# Side-chain substitutions in a minibinder against a hemerythrin-like protein

Target, a hemerythrin-like metal-binding protein from Pseudomonadota: MSNPPVFTWSDRFLLGHRTIDDTHREFVDCVDALLRARDAEIPAALDAFARHAEAHFAQEDAWLSAADFPTGGDCHIDEHAKVMASVREVQELVAKGEVEIARELAQALMDWFPGHADYMDSALATWLVKKSHDGRPLVLRRKENL

Starting design, a 75-residue minibinder: NDEEVVRRLIRVLTRIYALELLNFVRRKLREAEEAGELGEEGIERIIEEAIELLIRILLRIRRTVERFRRRRRRR

Folding the sequences together gives this model.
């Protein structure tokens, strides 16, 4: 029997780029799963989150590394690296039986995610959509995502 | 040991909330720009709010560590 969801997807998180929005939904689900995990489930839930976050950030880092990306790409990549460093430290502690720190990590990530998406990932999503439309102006969809 | 766990918890949370502080400042700047309020007084207000947020972040980190330590002592 599972607990009710704690961290749920909202359409207010939409940034208007399909791949980013899909992986953000998965990010929310993984953090929620970690928040709801029982002690015995925490090692697997944390590992699933860590694998998802690593792949997600690596994809964004590849886009952010493009020569024509506006300023701020290095700062965004560095934020991903700092989050992943924190996750790996928690993984080590969980492997030694310190499961509660994983819940504290998940709670911090839940609080952190909306602002990061809105003020860091939004610039990336806007650039990707504009690039795929050959520089044509963005339509009203961006306003709905904010 | 408990002290090592606490030190790592503080470091993890400090890193995450420092990023939240940055995102907060950027949000306030974007909002002030859209409102035409990026004059000298508007920027000073943003700085003051950022300092206040930093203090609240540090206090929240302390409270989180204290809850964690209390739970460990009961085991």
């Amino acid at each position: 029997m599972s607990n009710p969801p704690v961290f749920t997807w909202s359409d207010r998180f939409l940034l208007g780029h399909r791949t980013i929005d899909d992986t953000h939904r998965e990010f929310v689900d993984c953090v929620d799963a970690l928040l709801r995990a029982r002690d015995a489930e925490i090692p697997a839930a944390l590992d699933a989150f860590a694998r998802h976050a690593e792949a997600h950030f690596a994809q964004e880092d590849a886009w952010l590394s493009a020569a024509d990306f506006p300023t701020g790409g290095d700062c965004h990549i560095d934020e991903h690296a700092k989050v992943m460093a924190s996750v790996r430290e928690v993984q080590e502690l969980v492997a030694k039986g310190e499961v509660e720190i994983a819940r504290e990590l998940a709670q911090a990530l839940m609080d952190w995610f909306p602002g990061h998406a809105d003020y860091m990932d939004s610039a990336l999503a806007t650039w990707l959509v504009k690039k795929s439309h050959d520089g044509r102006p963005l339509v009203l969809r961006r306003k709905e995502n904010l | 040991n408990d002290e090592e766990v606490v030190r790592r918890l503080i470091r993890v949370l400090t890193r995450i909330y420092a990023l939240e502080l940055l995102n907060f400042v950027r949000r306030k700047l974007r909002e002030a720009e859209e409102a035409g309020e990026l004059g000298e007084e508007g920027i000073e207000r943003i700085i003051e709010e950022a300092i206040e947020l930093l203090i609240r972040i540090l206090l929240r980190i302390r409270r989180t560590v204290e809850r964690f330590r209390r739970r460990r002592r009961r085991r």

The site is a largely helical surface of the target. It mixes acidic residues, including Glu79, Glu89, Glu98, Glu100, Glu104, Asp111 and Asp118, with nonpolar and aromatic ones such as Leu93, Ile101, Ala108, Trp112 and Tyr119. Every structure and binding outcome described here is computed, and none has been measured.

Each variant is made from the parent sequence, the best design so far, and only an improvement replaces that parent. Substitutions are always in the binder, and residues numbered above 75 always belong to the target.

1. R30E reverses a charge on the first helix of the starting design, which has no reliable bound pose from which to read contacts. The variant is predicted to be strongly affinity-enhancing and becomes the parent sequence. A pose now emerges, although Glu30 only grazes target Tyr119, so its contacts do not explain the gain.

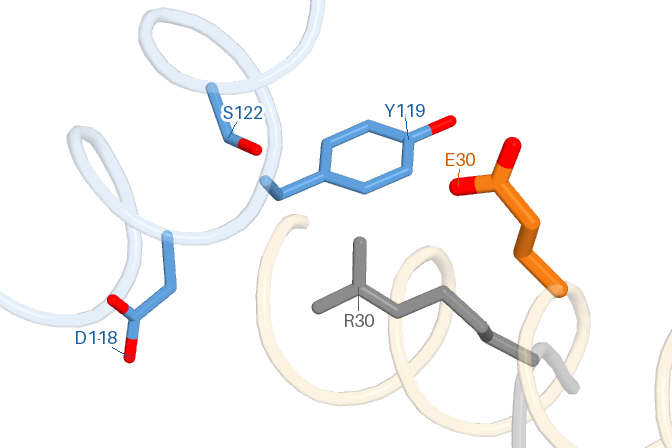
R30E with target Asp118, Tyr119 and Ser122, showing the old side chain in gray, the new one in orange and target residues in blue. These views use one predicted model apiece and draw its polar contacts as dashes; the text follows the consensus of the predictions, so the two can differ.

2. R8L+L19P replaces Arg8, which forms salt bridges with target Glu89 and Glu92, and Leu19, which rests against Glu79 and Lys82. The variant shows essentially unchanged predicted binding. Leu8 lies against Glu89, Leu93 and Ile101, while Pro19 still meets Glu79. Added nonpolar contact may offset the lost salt bridges.

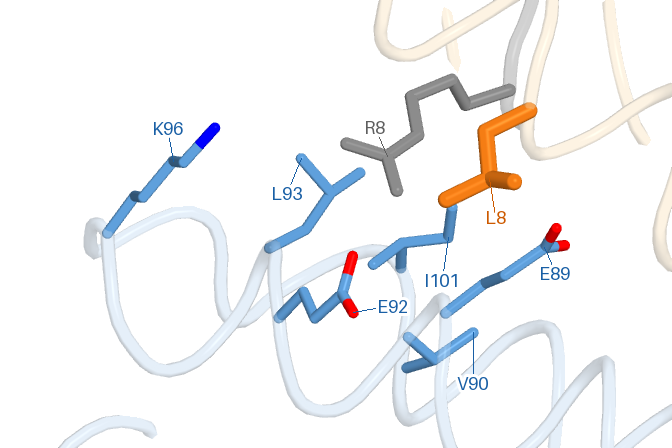
R8L with target Glu89, Glu92, Leu93 and Ile101.

3. E20Q+R72L alters Glu20, which lies against target Asp111 and Trp112, and Arg72 on the second helix, which pairs with Glu98. This binder is predicted to outbind the parent sequence, and both substitutions are carried forward. Gln20 adds a hydrogen bond to the Asp111 backbone, while Leu72 scarcely reaches Glu98 and binder Arg71 takes over that salt bridge. Removing a negative charge beside Asp111 plausibly helps, though neither change is tested alone.

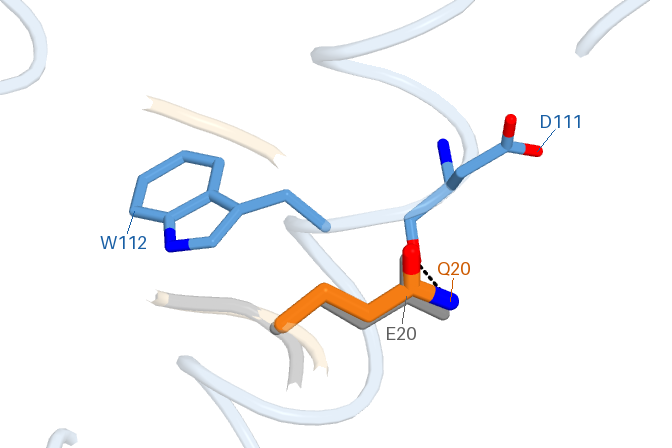
E20Q with target Asp111 and Trp112.

4. R8M+L9N+R71W changes Arg8, paired with target Glu89 and Glu92; Leu9, touching Ile101; and Arg71, paired with Glu98 and Glu100. The variant is predicted to be affinity-lowering. All the new side chains reach the target, but those salt bridges disappear. Their loss may contribute, as may placing polar Asn9 against hydrophobic Ile101.

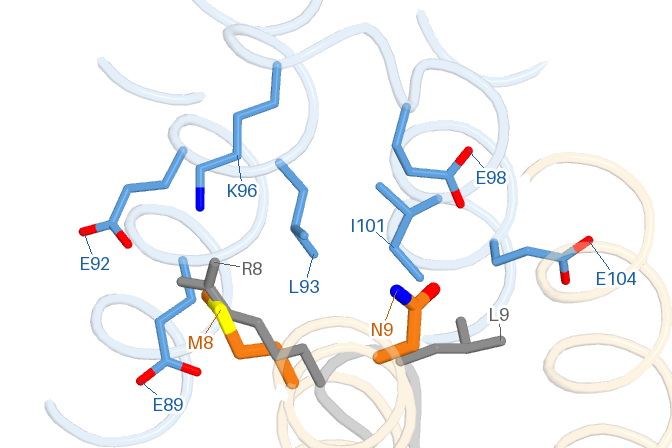
R8M+L9N with target Glu89, Glu92, Leu93 and Ile101.

5. L9I+Y17F+R26K makes conservative changes at Leu9, beside target Ile101; Tyr17, which touches Ala108 and hydrogen-bonds to Asp111; and Arg26, beside Tyr119. The variant shows reduced predicted binding. Ile9 and Lys26 keep their partners, but Phe17 leaves Asp111, and binder Gln20 loses its hydrogen bond there too. Looser contact around Asp111 is a possible cause.

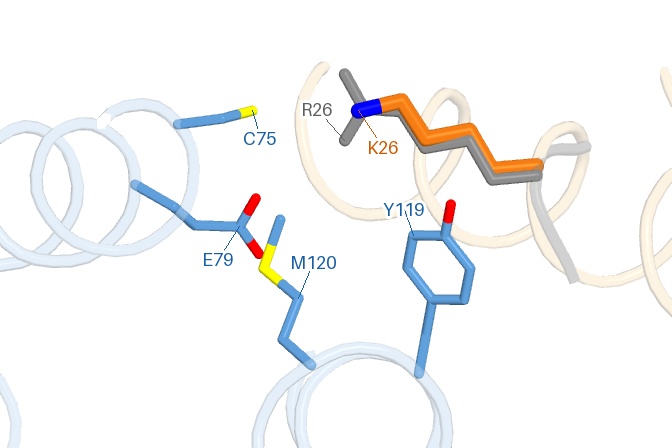
R26K with target Glu79, Tyr119 and Met120.

6. L19R+N23W+R67V replaces Leu19, against target Glu79 and Lys82; Asn23, hydrogen-bonded to Glu79; and Arg67, paired with Glu104. This binder is predicted to underperform the parent sequence by a wide margin. Arg19 pairs with Glu79 and Trp23 spreads over Gly115, His116, Tyr119 and Met120, yet Val67 makes no lasting contact and binder Tyr17 and Gln20 lose their hydrogen bonds to Asp111. The added bulk may disturb the seating of the first helix.

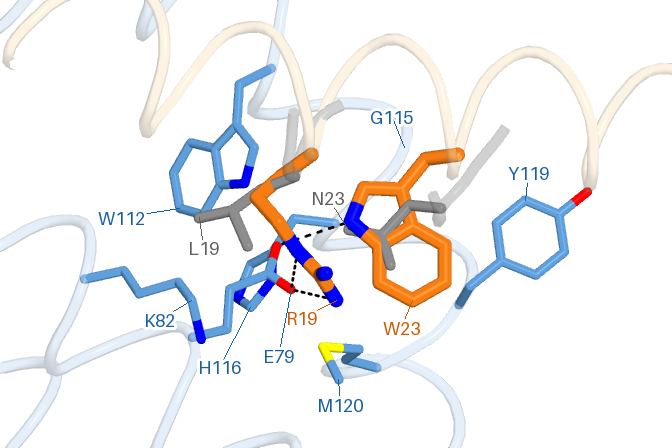
L19R+N23W with target Glu79, Lys82, His116 and Tyr119.

7. R27L+E30R+R71N changes Arg27, paired with target Asp118; Glu30, at the edge of Tyr119; and Arg71, paired with Glu98 and Glu100. The variant is predicted to be affinity-enhancing and becomes the parent sequence. Leu27 covers Gly115, Asp118 and Tyr119, Arg30 meets Tyr119 and hydrogen-bonds to the Asp118 backbone, and Asn71 hydrogen-bonds to Glu100. A closer fit around Tyr119 may outweigh the lost salt bridges. Position 30 is back to its starting residue, so glutamate is not required there in this background.

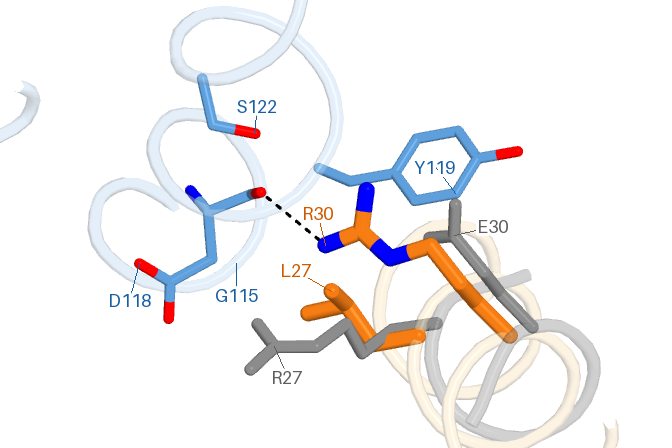
R27L+E30R with target Gly115, Asp118 and Tyr119.

8. R8Y+R11P+F68Y alters Arg8 and Arg11, both paired with target Glu89, and Phe68, which lies across Glu100, Ile101 and Glu104. The variant shows greatly reduced predicted binding. Tyr8 retains only Leu93, Pro11 has no stable partner, and Tyr68 just brushes Glu100. Losing both arginines is probably costly, and proline may also strain the helix.

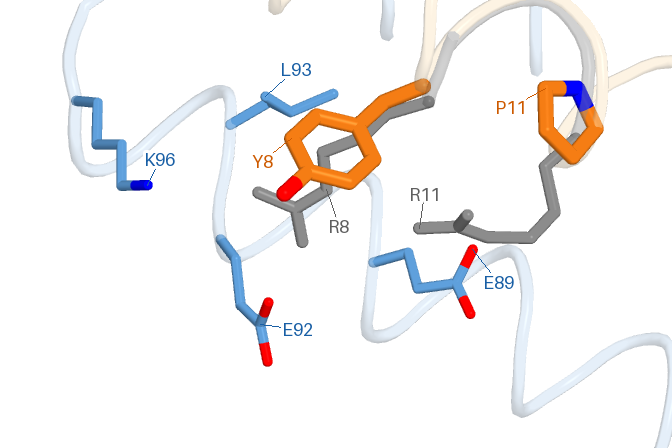
R8Y+R11P with target Glu89, Glu92 and Leu93.

9. R60K exchanges a second-helix arginine that touches target Gln107 and pairs with Asp111. The binder with R60K is predicted to roughly match the parent sequence. Lys60 keeps the salt bridge and gives up Gln107, suggesting that the latter contact matters little.

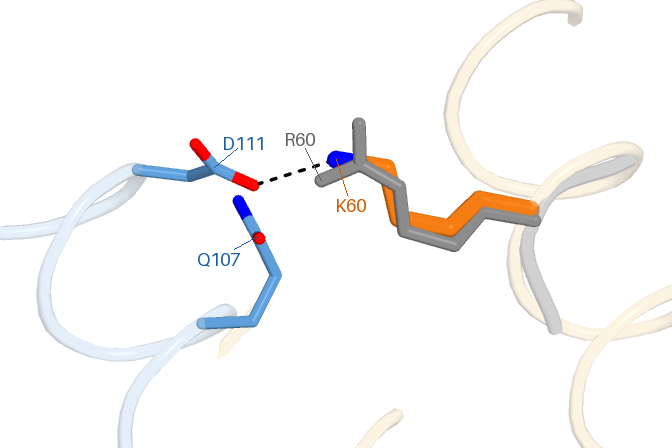
R60K with target Gln107 and Asp111.

10. V5L+R11K+L27V changes Val5, beside target Glu98; Arg11, paired with Glu89; and Leu27, over Gly115, Asp118 and Tyr119. The variant is predicted to be affinity-preserving. Leu5 and Lys11 keep the same partners, and Val27 gives up only Gly115. Retaining each side chain's chemical character seems sufficient here.

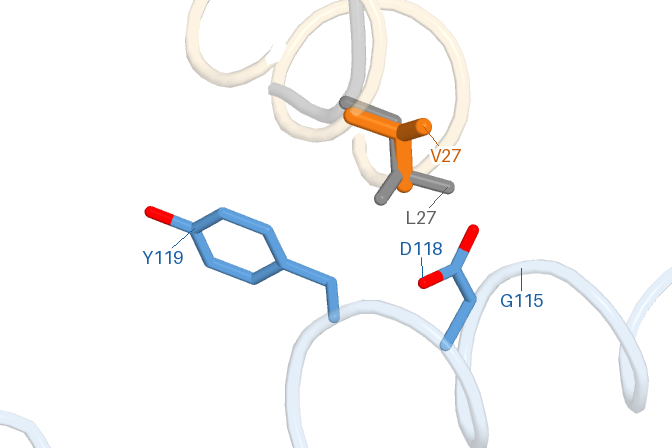
L27V with target Gly115, Asp118 and Tyr119.

11. V12I+F68E replaces Val12, nestled against target Ser86, Glu89 and Val90, and Phe68, against Glu100, Ile101 and Glu104. The variant shows about the same predicted binding. Ile12 preserves a backbone hydrogen bond to Ser86 and most of the packing. Glu68 still touches Ile101 despite the like charges of nearby Glu98 and Glu100, which suggests a permissive position.

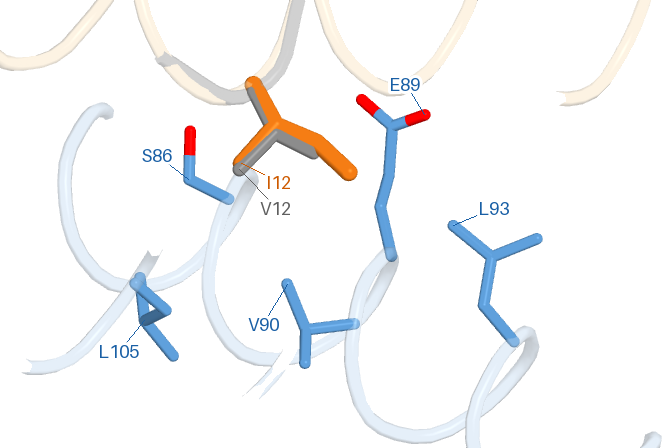
V12I with target Ser86, Glu89 and Val90.

12. L19N+L72D puts polar side chains in place of Leu19, against target Glu79 and Lys82, and Leu72, which skims Glu98. This binder is predicted to fall far below the parent sequence. It can no longer be placed reliably on the target, so no new contacts can be assigned. Lost nonpolar packing at position 19 and repulsion between Asp72 and Glu98 are both possible causes.

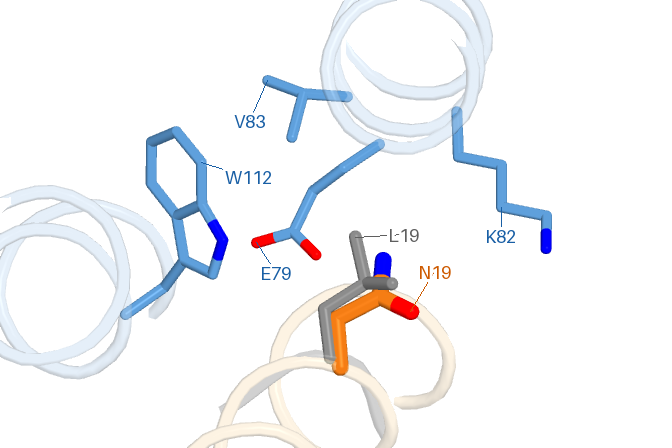
L19N laid onto the parent's pose, with target Glu79, Lys82, Val83 and Trp112.

13. V12R+R60M changes Val12, against target Ser86, Glu89 and Val90, and Arg60, paired with Asp111. The variant is predicted to be affinity-lowering. Arg12 pairs with Glu89 and Met60 touches Asp111, but the pose shifts and binder Arg8 loses its salt bridge to Glu92. Arginine may be too long for the space valine occupies.

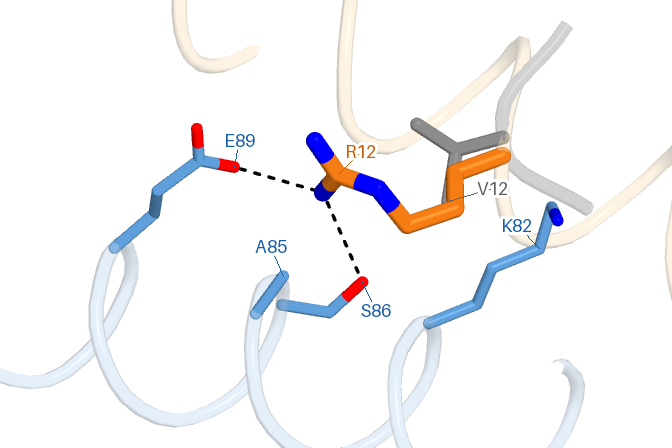
V12R with target Lys82, Ser86 and Glu89, the parent binder laid onto the variant's pose.

14. L9I+R15Q alters Leu9, beside target Ile101, and Arg15, which touches Lys82 and Ala85, hydrogen-bonds to Ser86 and pairs with Glu89. The variant shows essentially unchanged predicted binding. Gln15 hydrogen-bonds to Ser86 and the Lys82 backbone, perhaps compensating for the salt bridge. Ile9 keeps Ile101, and its tolerance here suggests that L9I is not the main liability in variant 5.

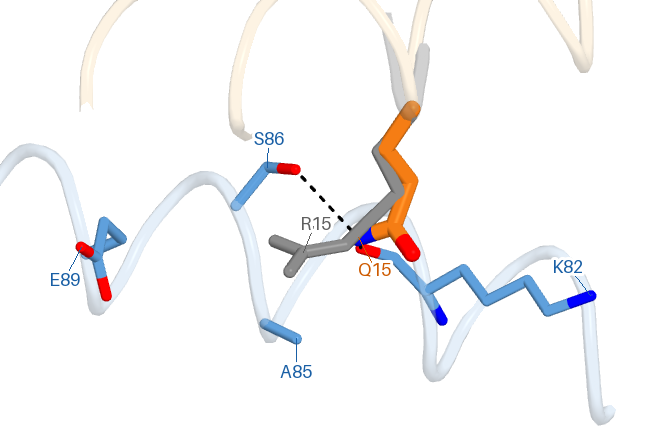
R15Q with target Lys82, Ala85, Ser86 and Glu89.

15. N23D+R26M+R67K replaces Asn23, hydrogen-bonded to target Glu79; Arg26, which pairs with Glu79 and touches Tyr119; and Arg67, paired with Glu100 and Glu104. This binder is predicted to be on a par with the parent sequence. Asp23 and Met26 both lie against Tyr119, and Lys67 keeps the Glu104 salt bridge. These contacts, with a new hydrogen bond from binder Arg30 to the Tyr119 backbone, may balance having Asp23 near acidic Glu79.

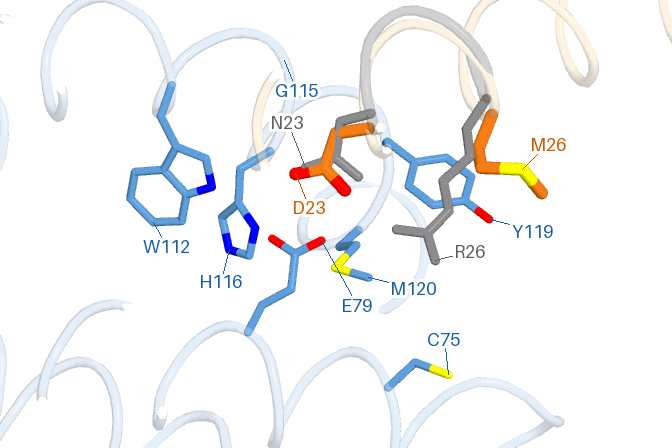
N23D+R26M with target Glu79, His116 and Tyr119.

16. R11G+Y17E+L19K changes Arg11, paired with target Glu89; Tyr17, against Ala108 and Asp111; and Leu19, against Glu79 and Lys82. The variant is predicted to be strongly affinity-lowering. Lys19 gains a salt bridge to Asp78, but Gly11 and Glu17 hardly reach the target. Glycine may loosen the helix and Glu17 may be repelled by Asp111, although the effects cannot be separated.

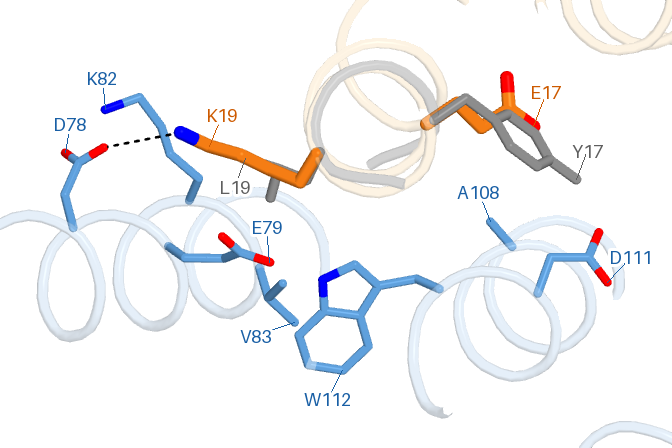
Y17E+L19K with target Asp78, Glu79, Lys82, Ala108 and Asp111.

17. Y17H+R30F+F68I alters Tyr17, against target Ala108 and Asp111; Arg30, at Asp118 and Tyr119; and Phe68, across Glu100, Ile101 and Glu104. The variant shows little change in predicted binding. His17 keeps both neighbors, Phe30 meets Arg142, and Ile68 retains Glu100 and Ile101. The hydrogen bonds from positions 17 and 20 to Asp111 are lost, so they may be dispensable when the packing survives.

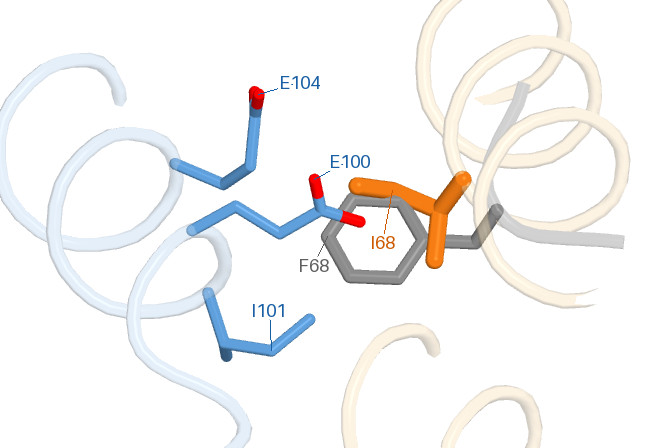
F68I with target Glu100, Ile101 and Glu104.

18. R60Y places an aromatic ring where Arg60 touches target Gln107 and pairs with Asp111. The binder with R60Y is predicted to roughly match the parent sequence. Tyr60 hydrogen-bonds to Glu104, while binder Thr64 loses its own bond to that residue. The salt bridge at position 60 appears replaceable.

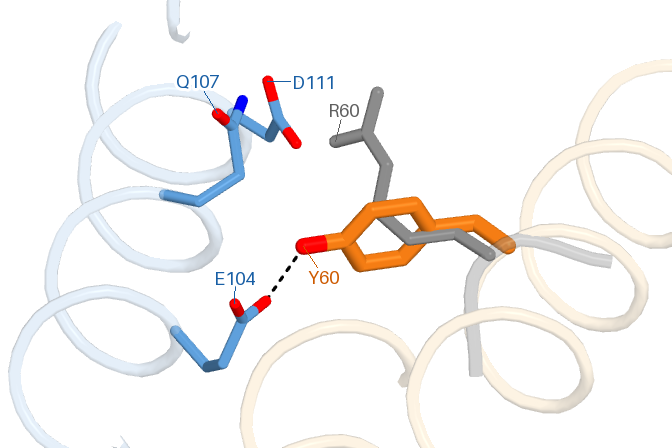
R60Y with target Glu104, Gln107 and Asp111.

19. L19M+R30F changes Leu19, against target Glu79 and Lys82, and Arg30, at Asp118 and Tyr119. The variant is predicted to be affinity-preserving. Met19 keeps leucine's partners and also reaches Trp112, while Phe30 makes only glancing contact with Tyr119 and Arg142. Methionine probably supplies much the same nonpolar surface as leucine.

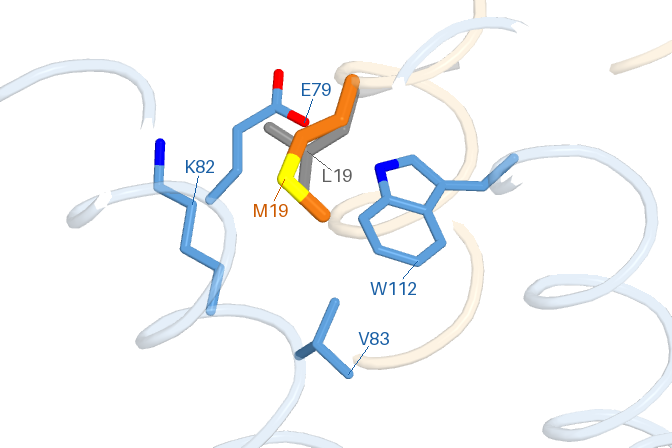
L19M with target Glu79, Lys82 and Trp112.

The best design overall is variant 7, which has a confidently modelled interface and is predicted to bind far better than the starting design. It differs from the start by E20Q+R27L+R71N+R72L, since position 30 has returned to arginine.

Final sequence: NDEEVVRRLIRVLTRIYALQLLNFVRLKLREAEEAGELGEEGIERIIEEAIELLIRILLRIRRTVERFRRNLRRR

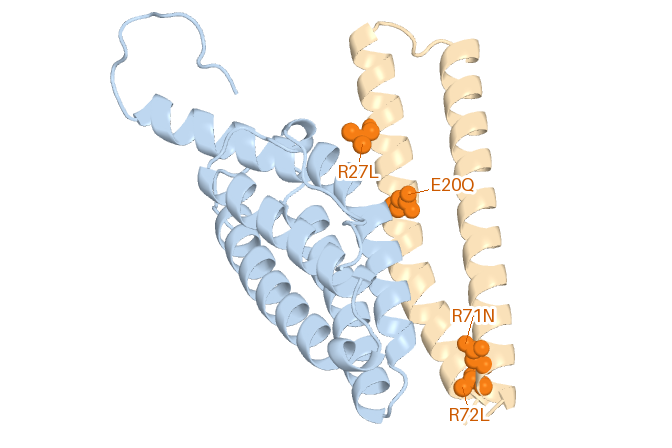
The whole final complex, with the target in pale blue, the binder in pale orange and the side chains that differ from the start as orange spheres.

Against this target, the predictions favor a first helix with a stripe of aliphatic side chains. Binder Leu9 meets target Ile101, Val12 meets Ser86 and Val90, Leu19 meets Glu79 and Lys82, and Leu27 meets Gly115 and Tyr119. Similar residues are tolerated at each. Binder Ile16, never varied, completes the stripe against Ala108, Leu109 and Trp112.

Around that stripe, the predictions favor basic residues near target Glu89, at binder positions 8, 11 and 15, although either 8 or 15 can give up its charge. Beside target Asp111, they favor a polar ring at position 17 and neutral glutamine at 20. Position 30 accepts varied side chains, as do positions 60 and 68 on the second helix.

The changes to avoid, each seen only alongside other substitutions, are asparagine at 9, proline or glycine at 11, arginine at 12, glutamate at 17, polar or charged residues at 19, and tryptophan at 23. Although the site is acidic, several variants gain a salt bridge and still lose predicted affinity, so the predictions favor preserving the fit of the first helix over adding charge pairs.